The surface covered by the binder was a largely hydrophobic groove, with the loops around it, on a DUF4402 domain-containing protein from Alphaproteobacteria. The binder was an 85-residue miniprotein. All structures and outcomes described here were computed, so they are predictions of binding and not measurements.

Target sequence: MKTHIYSAAGIAALMGLLPGAAAHAASGNASTATGAAAGKVIKPIVLTHTAGAALSFGTFDPGTGGKVIVTTSGAGSVTKAVTFVPGISVTSADQFTLTGGKKQNFSITTTGGAVTNGVNSMAFTTSPSSTSGSTSTTGTFSFTVGGKLTVAGGETGGHYTGSYTATVAYN

Starting binder sequence: SKRKYIMVFAFPDGPEDDPEGMERYESLSAAFDALQQSDDLDAIDAAIESARSLLRDIGPDNPLAAPVRAILNALEEMRREVEAQ

The predicted pose of the binder on its target:
């Protein structure tokens, strides 16, 4: 099975004059050159979903309604009349790794959405573990996605699914 | 016996990359939904075998692995509940 790839565009060039002018005066090529700003080229930022990870709100009885909350560490909780089914409910946060240029700043956004079984629908929001950060010395960063599901109460039993979008971009 | 299990997964958007797995997952999900109020052990056992077979075929890295495993766990609990009657 292939990993889903989520890509974003960005720019990270901080050069004075073109190609070469500066440090040594006359011969400064400021580079700015075309793609060799300060002597480096910025890699595209690429978001990869971690294999086997999932955003799961678990298995629950909706009762008369409430919320199901999954933290960015994957811990689940419920409010009001919603109850997890003991022994089989497993919550989890989703997980991503991004790769790009070394020590580059980026931002992360995630959307909410709705899950449905074709009859009923429940809205959810998502929360990433970070909304911004910098890539490592090897150009990587990992984050998780939790969420909050709104349960109206009385929904029919069964399997509900839906989708959300995760986006990363250089600053 | 009346059980009401709501199982919820949210997937990130991205290119579809396993249409056969998705078709089998949709079929398994429909069977799971139909079994919510059932004490038919033969039907529950058939769904369990379908879930196990699908897990073997798609592997642990497939995005569908987590929801298929969750369905399997719930079906196994349903089976235990029916046997305990």
């Amino acid at each position: 099975m292939k990993t889903h790839i989520y890509s974003a565009a960005g720019i990270a060039a901080l050069m004075g004059l073109l190609p070469g002018a500066a440090a040594h005066a006359a011969s400064g090529n400021a580079s700015t050159a075309t793609g060799a700003a300060a002597g480096k080229v910025i890699k595209p930022i690429v978001l990869t979903h971690t294999a086997g990870a999932a955003l799961s709100f678990g298995t629950f009885d909706p009762g008369t309604g409430g919320k199901v909350i999954v933290t960015t560490s994957g811990a689940g909780s419920v409010t009001k009349a919603v109850t997890f089914v003991p022994g089989i409910s497993v919550t989890s946060a989703d997980q991503f790794t991004l790769t790009g240029g070394k020590k580059q700043n980026f931002s992360i956004t995630t959307t909410g959405g709705a899950v449905t079984n074709g009859v009923n629908s429940m809205a959810f929001t998502t929360s990433p573990s970070s909304t911004s950060g910098s890539t490592s010395t090897t150009g990587t960063f990992s984050f998780t996605v939790g969420g909050k599901l709104t349960v109206a109460g009385g929904e029919t039993g069964g399997h509900y699914t839906g989708s959300y979008t995760a986006t990363v971009a250089y600053n | 016996s009346k059980r009401k299990y709501i199982m919820v997964f949210a997937f990130p958007d991205g290119p579809e990359d396993d249409p056969e797995g998705m078709e089998r997952y949709e079929s398994l999900s429909a069977a799971f939904d139909a079994l919510q109020q059932s004490d038919d052990l033969d039907a529950i056992d058939a769904a369990i075998e379908s879930a196990r077979s699908l897990l073997r075929d798609i592997g642990p890295d497939n995005p569908l692995a987590a929801p298929v495993r969750a369905i399997l766990n719930a079906l196994e609990e349903m089976r235990r509940e029916v046997e305990a009657q």

In the starting model, binder residues 5 to 12 formed a strand whose backbone hydrogen-bonded to target residues 55 to 60 on one side and 158 to 164 on the other. The binder's first helix lay over target Gly157 to His159, and its third helix reached target Ile88. Each mutant was made from the best design so far, called the reference, and compared with it. The starting design was the initial reference.

The first mutant was Phe9→Thr/Phe32→Leu/Asn62→Trp. In the reference, Phe9 packed against target Ala54 and Ser56, Phe32 against target Gly158, and Asn62 against target Met1. The combination was predicted to be severely damaging, and no reliable complex emerged. Removing aromatic rings from both strand and helix may have left the target's backbone poorly covered, although the bulky tryptophan could also have been responsible.

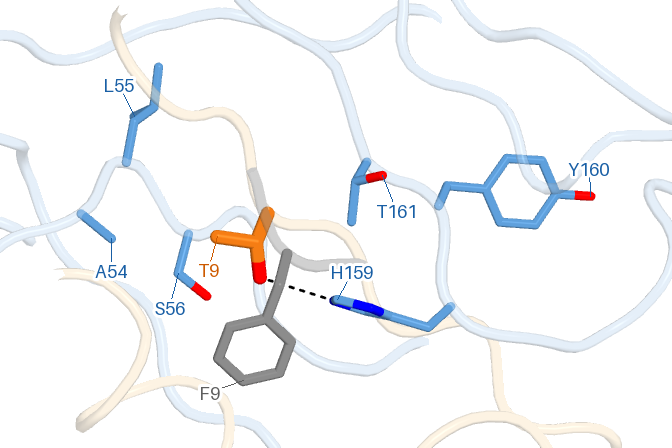
Phe9→Thr near target Ala54, Ser56 and Tyr160, with the old side chain in gray, the new one in orange and target residues in blue. Throughout, dashed lines are the polar contacts of just the one model drawn; the text follows the consensus of the predictions, so the two can differ.

Lys4→Glu reversed a charge just before the binder's strand, where the lysine touched target Pro62 and hydrogen-bonded to the backbone of target Glu155. This mutant ranked far worse, and its position on the target was uncertain. A likely reason is that the new carboxylate was repelled by the target's nearby Asp61 and Glu155, whose negative charges would suit a lysine.

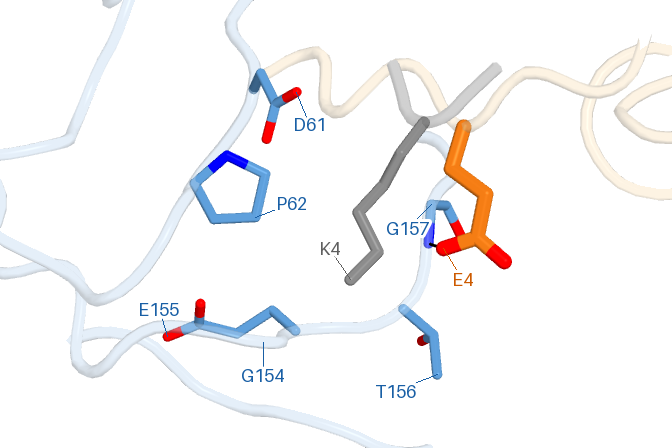
Lys4→Glu among target Asp61, Pro62 and Glu155.

Phe9→Tyr/Ile71→Leu added a hydroxyl to the ring lying on target Ala54 and Ser56 and altered a third-helix residue with no consistent target contact. The pair was expected to hurt binding greatly. Tyr9 kept the contacts of phenylalanine and Leu71 reached target His159, but binder Val8 lost its packing on target Tyr160, and hydrogen bonds to target Glu155 and Tyr6 disappeared. Either substitution may have disturbed how the strand was seated.

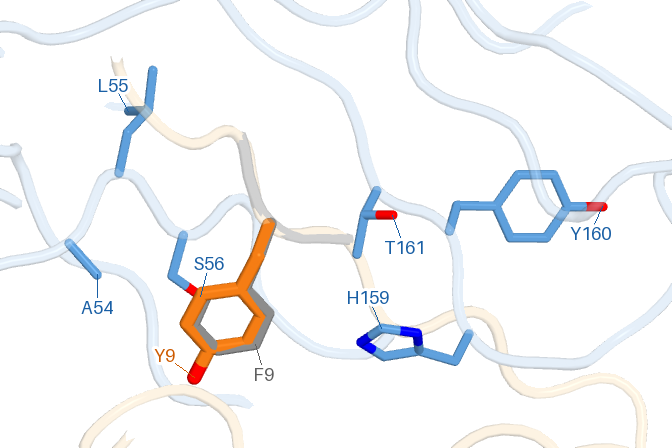
Phe9→Tyr beside target Ala54, Ser56 and Thr161.

Ala10→Ile/Phe11→Leu changed adjacent strand positions. Ala10 pointed toward target Leu55 and Phe124, while Phe11 rested on target Thr161 and paired its backbone with target Gly162 and Tyr164. The mutant ranked much worse. Ile10 touched additional target residues, including Phe57 and Tyr164, but Leu11 lost the backbone bond to Tyr164, and contacts weakened toward the start of the strand. The larger side chain at position 10 may have wedged the strand out of place, in which case its extra contacts reflected crowding.

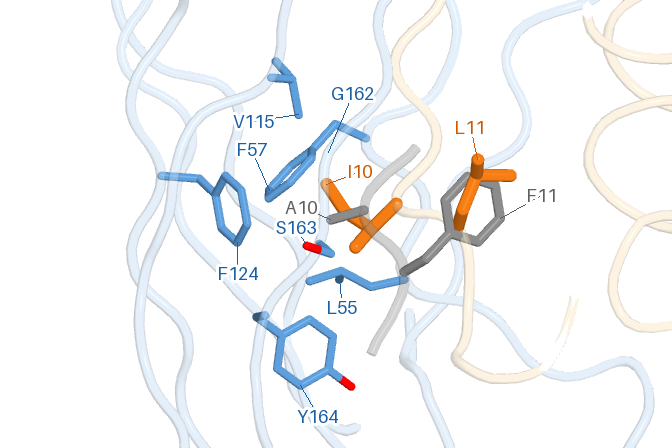
Ala10→Ile/Phe11→Leu with target Leu55, Phe57, Phe124 and Tyr164.

Gln36→Asn shortened a first-helix side chain that lay against target Gly157. The substitution was predicted to be harmful. Asn36 only grazed target Gly157 and Gly158, and although binder Pro12 and Asp13 gained contacts with target Ser27, hydrogen bonds to target Glu155, Tyr6 and His4 were lost. Because glycine offers no side chain to meet, the binder probably needed the length of glutamine to reach this surface.

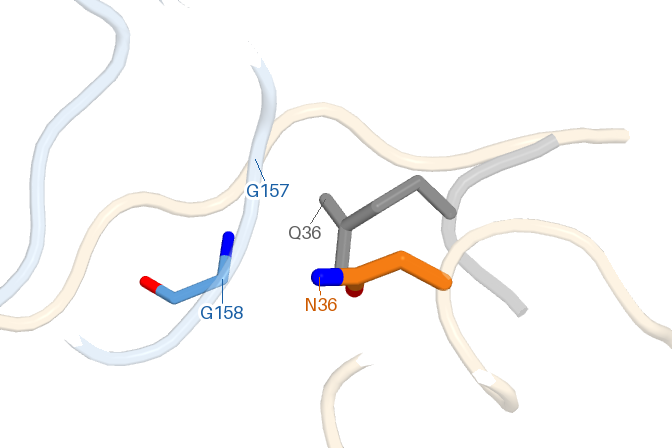
Gln36→Asn next to target Gly157 and Gly158.

In Asp13→Ala/Ala74→Leu/Glu77→Gln, the aspartate at the end of the strand had hydrogen-bonded through its side chain to target Ser163 and Thr165. On the third helix, Glu77 had packed on target Ile88, which Ala74 only brushed. This mutant was predicted to be very harmful and could not be placed with confidence. The lost hydrogen bonds and the added bulk near Ile88 were both possible causes.

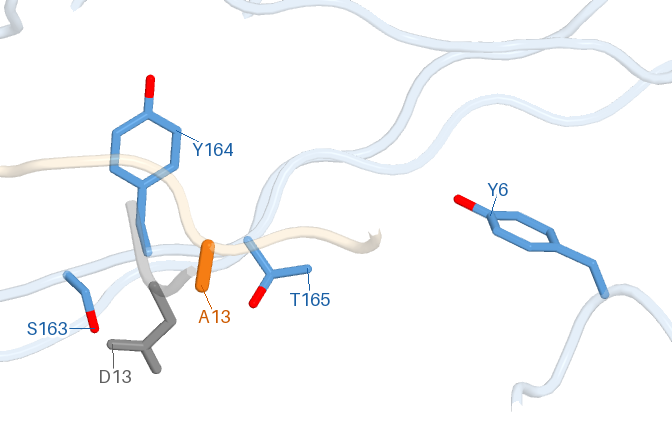
Asp13→Ala near target Tyr6, Ser163, Tyr164 and Thr165.

Lys4→Glu/Tyr25→Phe combined the charge reversal beside target Pro62 and Glu155 with removal of a hydroxyl from a first-helix ring that lightly touched target His159 and Thr161. It ranked far below the reference, with no dependable binding mode. Since Lys4→Glu alone had done the same, the result said little about position 25 beyond showing that phenylalanine offered no rescue.

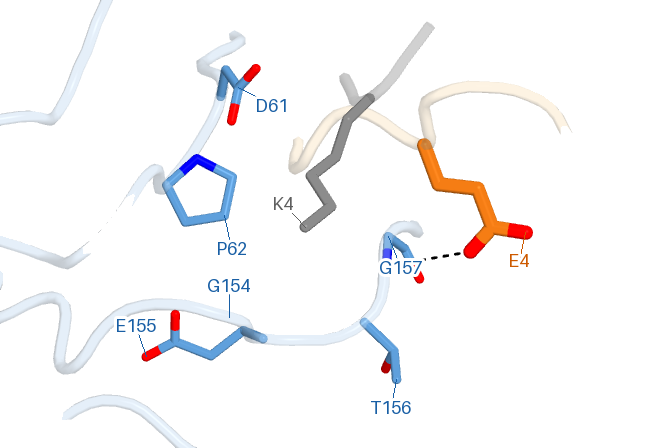
Lys4→Glu with target Asp61, Pro62 and Glu155.

Ala10→Leu/Asp18→Asn/Asp61→Ile enlarged the side chain facing target Leu55 and Phe124 and neutralized two binder loop residues. Asp18 had no lasting target contact, and binder Asp61 touched target Ala51. The set was expected to hurt badly, and the model found no convincing complex. As with isoleucine, there may have been too little room for leucine at position 10, though neither was tested alone.

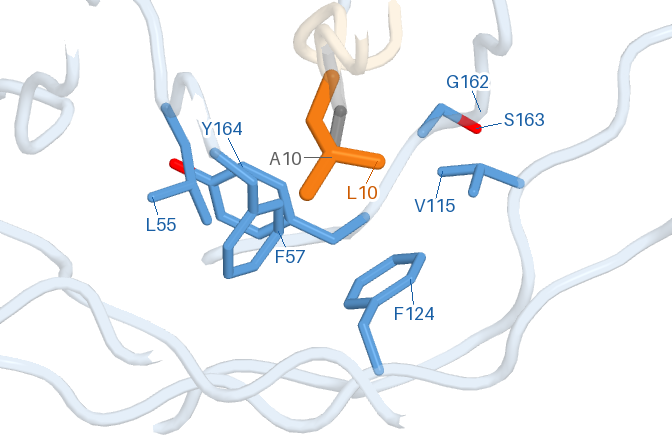
Ala10→Leu facing target Leu55, Phe57 and Phe124.

Val8→Ala/Phe11→Asn/Phe32→Leu made three hydrophobic side chains smaller. Val8 sat among target Phe57, Phe60, Val115, Leu149 and Tyr160, while Phe11 covered target Thr161 and Phe32 covered target Gly158. The predicted damage was large, and no trustworthy pose remained. Alanine would plausibly leave a cavity in the groove, and asparagine favors strands less than phenylalanine does, but the individual effects could not be separated.

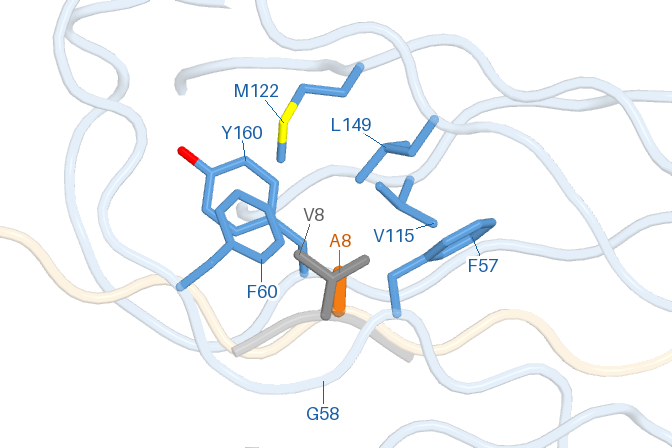
Val8→Ala surrounded by target Phe57, Phe60, Val115, Leu149 and Tyr160.

Asp13→Leu/Ser29→Gln replaced the hydrogen-bonding partner of target Ser163 and Thr165 and lengthened a first-helix residue that packed on target His159. The mutant ranked far worse and had no well-defined placement. Leucine may have been a poor match for the target's hydroxyl groups, or glutamine may have been too large for the space over His159.

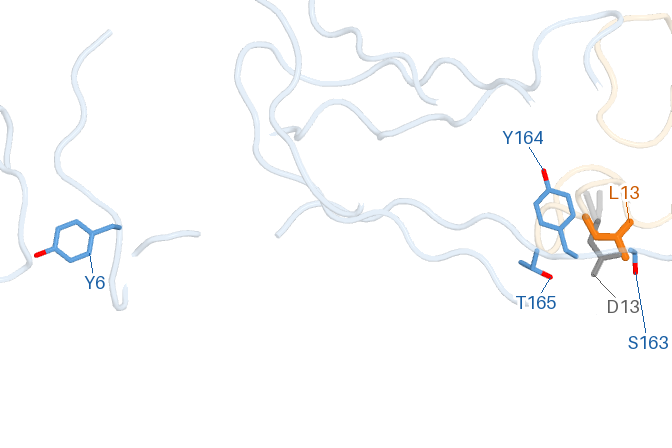
Asp13→Leu beside target Ser163, Tyr164 and Thr165.

Tyr5→Leu changed the first residue of the strand, whose ring packed on target Thr59, Val85 and Ile88. It was predicted to be advantageous and became the new reference. Leu5 kept the backbone bond to target Gly158 but gave up the ring's packing. Binder Lys4 also lost its bond to target Glu155, and binder Pro12 its contacts with target Tyr6. These losses did not explain the gain, though a smaller side chain may have fitted more easily.

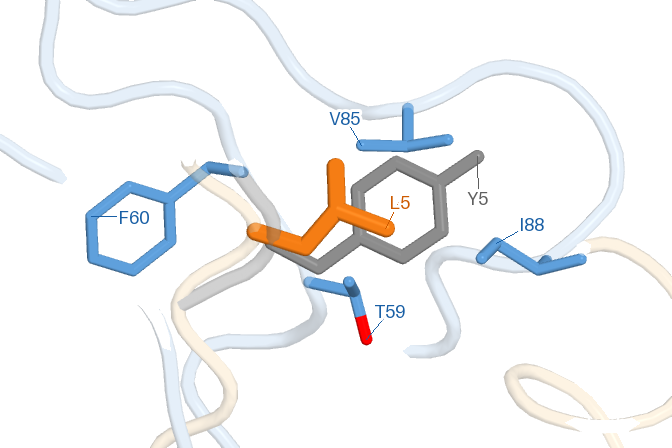
Tyr5→Leu near target Thr59, Val85 and Ile88.

Phe11→Leu/Asn73→His/Ala74→Leu was built on the Leu5 reference. Phe11 lay on target Thr161, and the two third-helix residues made only glancing contact with target Ile88. The combination was predicted to be highly damaging, leaving no credible complex. Phe11→Leu and Ala74→Leu had each appeared in an earlier low-ranking mutant, so suspicion fell on both without settling on either.

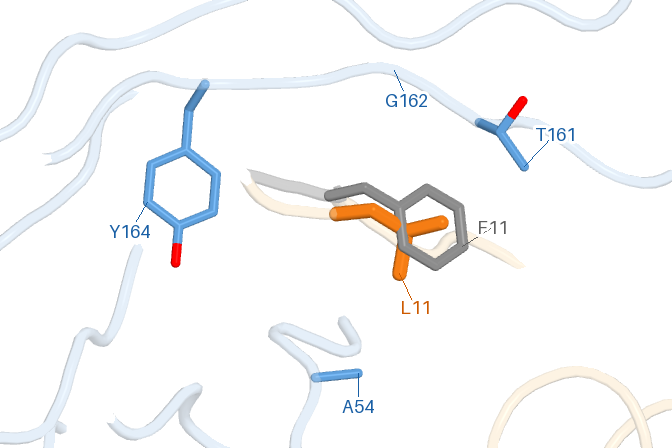
Phe11→Leu with target Thr161, Gly162 and Tyr164.

Tyr25→Ile/Asp33→Thr altered two first-helix residues. In the current reference, Tyr25 packed on and hydrogen-bonded to target His159, while Asp33 touched target Gly158 and bonded to the backbone of His159. The pair was expected to hurt. The binder shifted, Ile25 kept only the packing, and Thr33 made little contact. New hydrogen bonds from binder Ser29 to target His159 and from binder Lys4 to target Gly154 apparently did not make up for those lost.

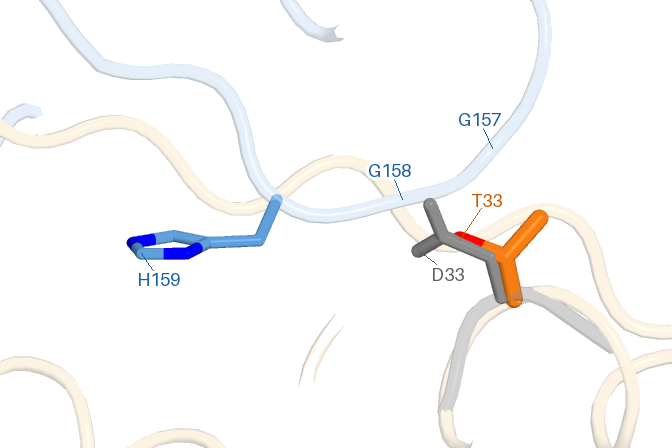
Asp33→Thr near target Gly157, Gly158 and His159, with the earlier binder superimposed on the new pose.

Pro15→Val/Glu77→Tyr involved a loop proline with no steady target contact in the reference and the third-helix glutamate on target Ile88. This mutant ranked better, and both substitutions were carried forward. Val15 packed on target Tyr6 and His49, Tyr77 covered target Val85 as well as Ile88, and binder Lys4 regained its bond to target Glu155. An aromatic ring probably suited the nonpolar Val85 and Ile88 better than a carboxylate did, but the gain could have come from either site.

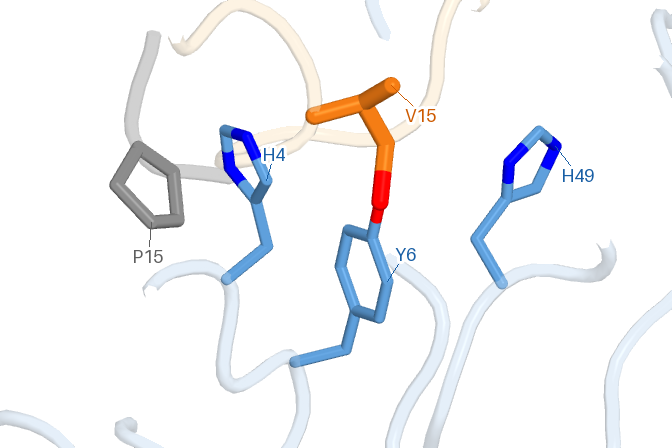
Pro15→Val near target His4, Tyr6 and His49, with the earlier binder superimposed on the new pose.

Lys4→His/Ile6→Leu/Asp33→Ser changed the lysine at target Pro62 and Glu155, the aspartate bonded to target His159, and a strand isoleucine packed among target Phe60, Pro62, Glu155, Thr156 and Tyr160. It ranked much worse than the reference. His4 and Ser33 scarcely reached the target and lost their predecessors' hydrogen bonds, while Leu6 exchanged target Thr156 for Met122. Weakened polar contacts, including the likely loss of positive charge at position 4, offered one explanation, and the altered shape at position 6 another.

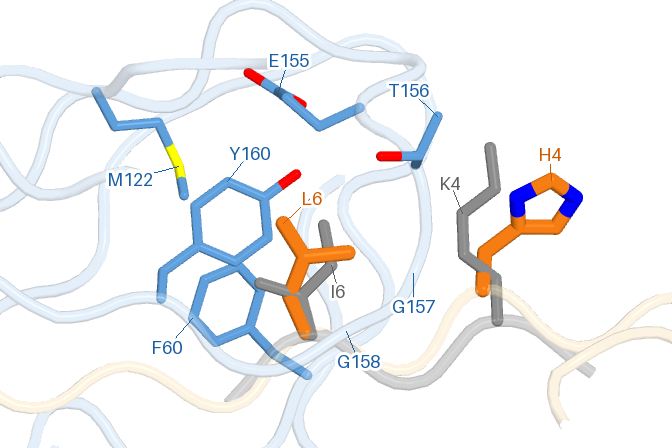
Ile6→Leu/Lys4→His with target Phe60, Met122, Glu155 and Tyr160.

Asp13→Lys reversed the charge of the residue bonded to target Ser163 and Thr165. It was predicted to be tolerated, ranking about level with the reference, which was retained. Lys13 lost those side-chain bonds but packed on Ser163, kept the backbone pairing with target Tyr164 and gained a backbone bond to target Tyr6. The carboxylate thus appeared dispensable here, suggesting that the earlier Ala13 and Leu13 mutants had suffered from their accompanying substitutions or from having a nonpolar residue at this position.

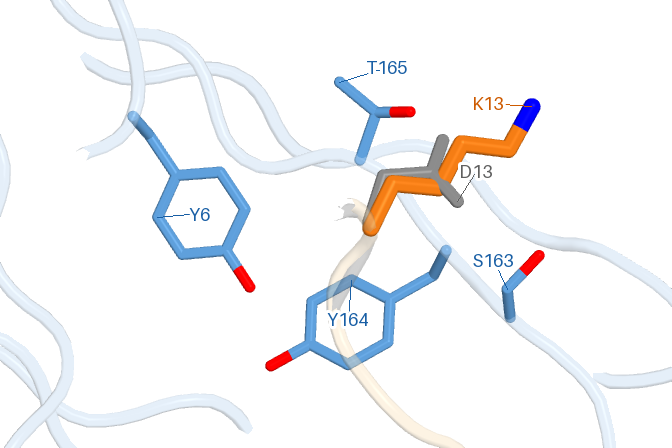
Asp13→Lys beside target Tyr6, Ser163, Tyr164 and Thr165.

Met7→Ile/Phe32→Tyr/Asn73→Ser touched the strand and two helices. Met7 paired its backbone with target Gly158 and Tyr160 and packed on target His159, Phe32 covered target Gly158 and His159, and Asn73 lay on target Ile88. The set was predicted to be helpful and was adopted. Ile7 added packing on target Thr59 and a backbone bond to His159, while Tyr32 and Ser73 kept the existing contacts and binder Lys4 lost its bond to target Glu155. The β-branched isoleucine may have steadied the strand, although no mutant isolated it.

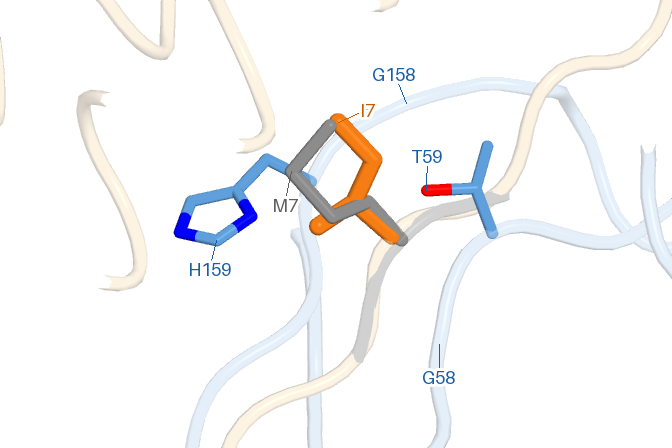
Met7→Ile near target Thr59, Gly158 and His159.

This reference was the best design overall. It carried Tyr5→Leu/Met7→Ile/Pro15→Val/Phe32→Tyr/Asn73→Ser/Glu77→Tyr, ranked far better than the starting design, and had a confidently predicted interface.

Final binder sequence: SKRKLIIVFAFPDGVEDDPEGMERYESLSAAYDALQQSDDLDAIDAAIESARSLLRDIGPDNPLAAPVRAILSALEYMRREVEAQ

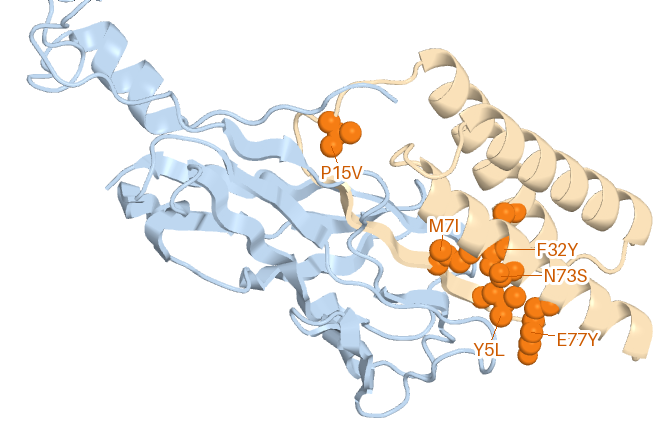
The final complex, with the target in pale blue, the binder in pale orange and side chains that differ from the start as orange spheres.

Taken together, the predictions favored a binder strand paired along both edges of the target's groove, with Ile6, Val8, Ala10 and Pro12 facing its hydrophobic lining and with Leu5, Ile7, Phe9 and Phe11 between them. Larger residues at position 10, a smaller one at position 8, and replacements of Phe9 or Phe11 all occurred in much poorer mutants, though always alongside other substitutions. The clearest evidence came from single substitutions, which favored lysine over glutamate at position 4, leucine over tyrosine at position 5, and glutamine over asparagine at position 36. Position 13 accepted either aspartate or lysine.

Around the strand, the predictions favored keeping the binder's hydrogen-bonding Tyr25 and Asp33 at target His159, a small Ser29 and an aromatic residue at position 32, although these preferences rested on combined substitutions. With the same caution, they favored Val15 near target Tyr6, Tyr77 over target Val85 and Ile88, and small residues at positions 73 and 74. The changes to avoid were negative charge near target Asp61 and Glu155, shorter side chains facing target Gly157 to His159, and, probably, added bulk where the strand already filled the groove.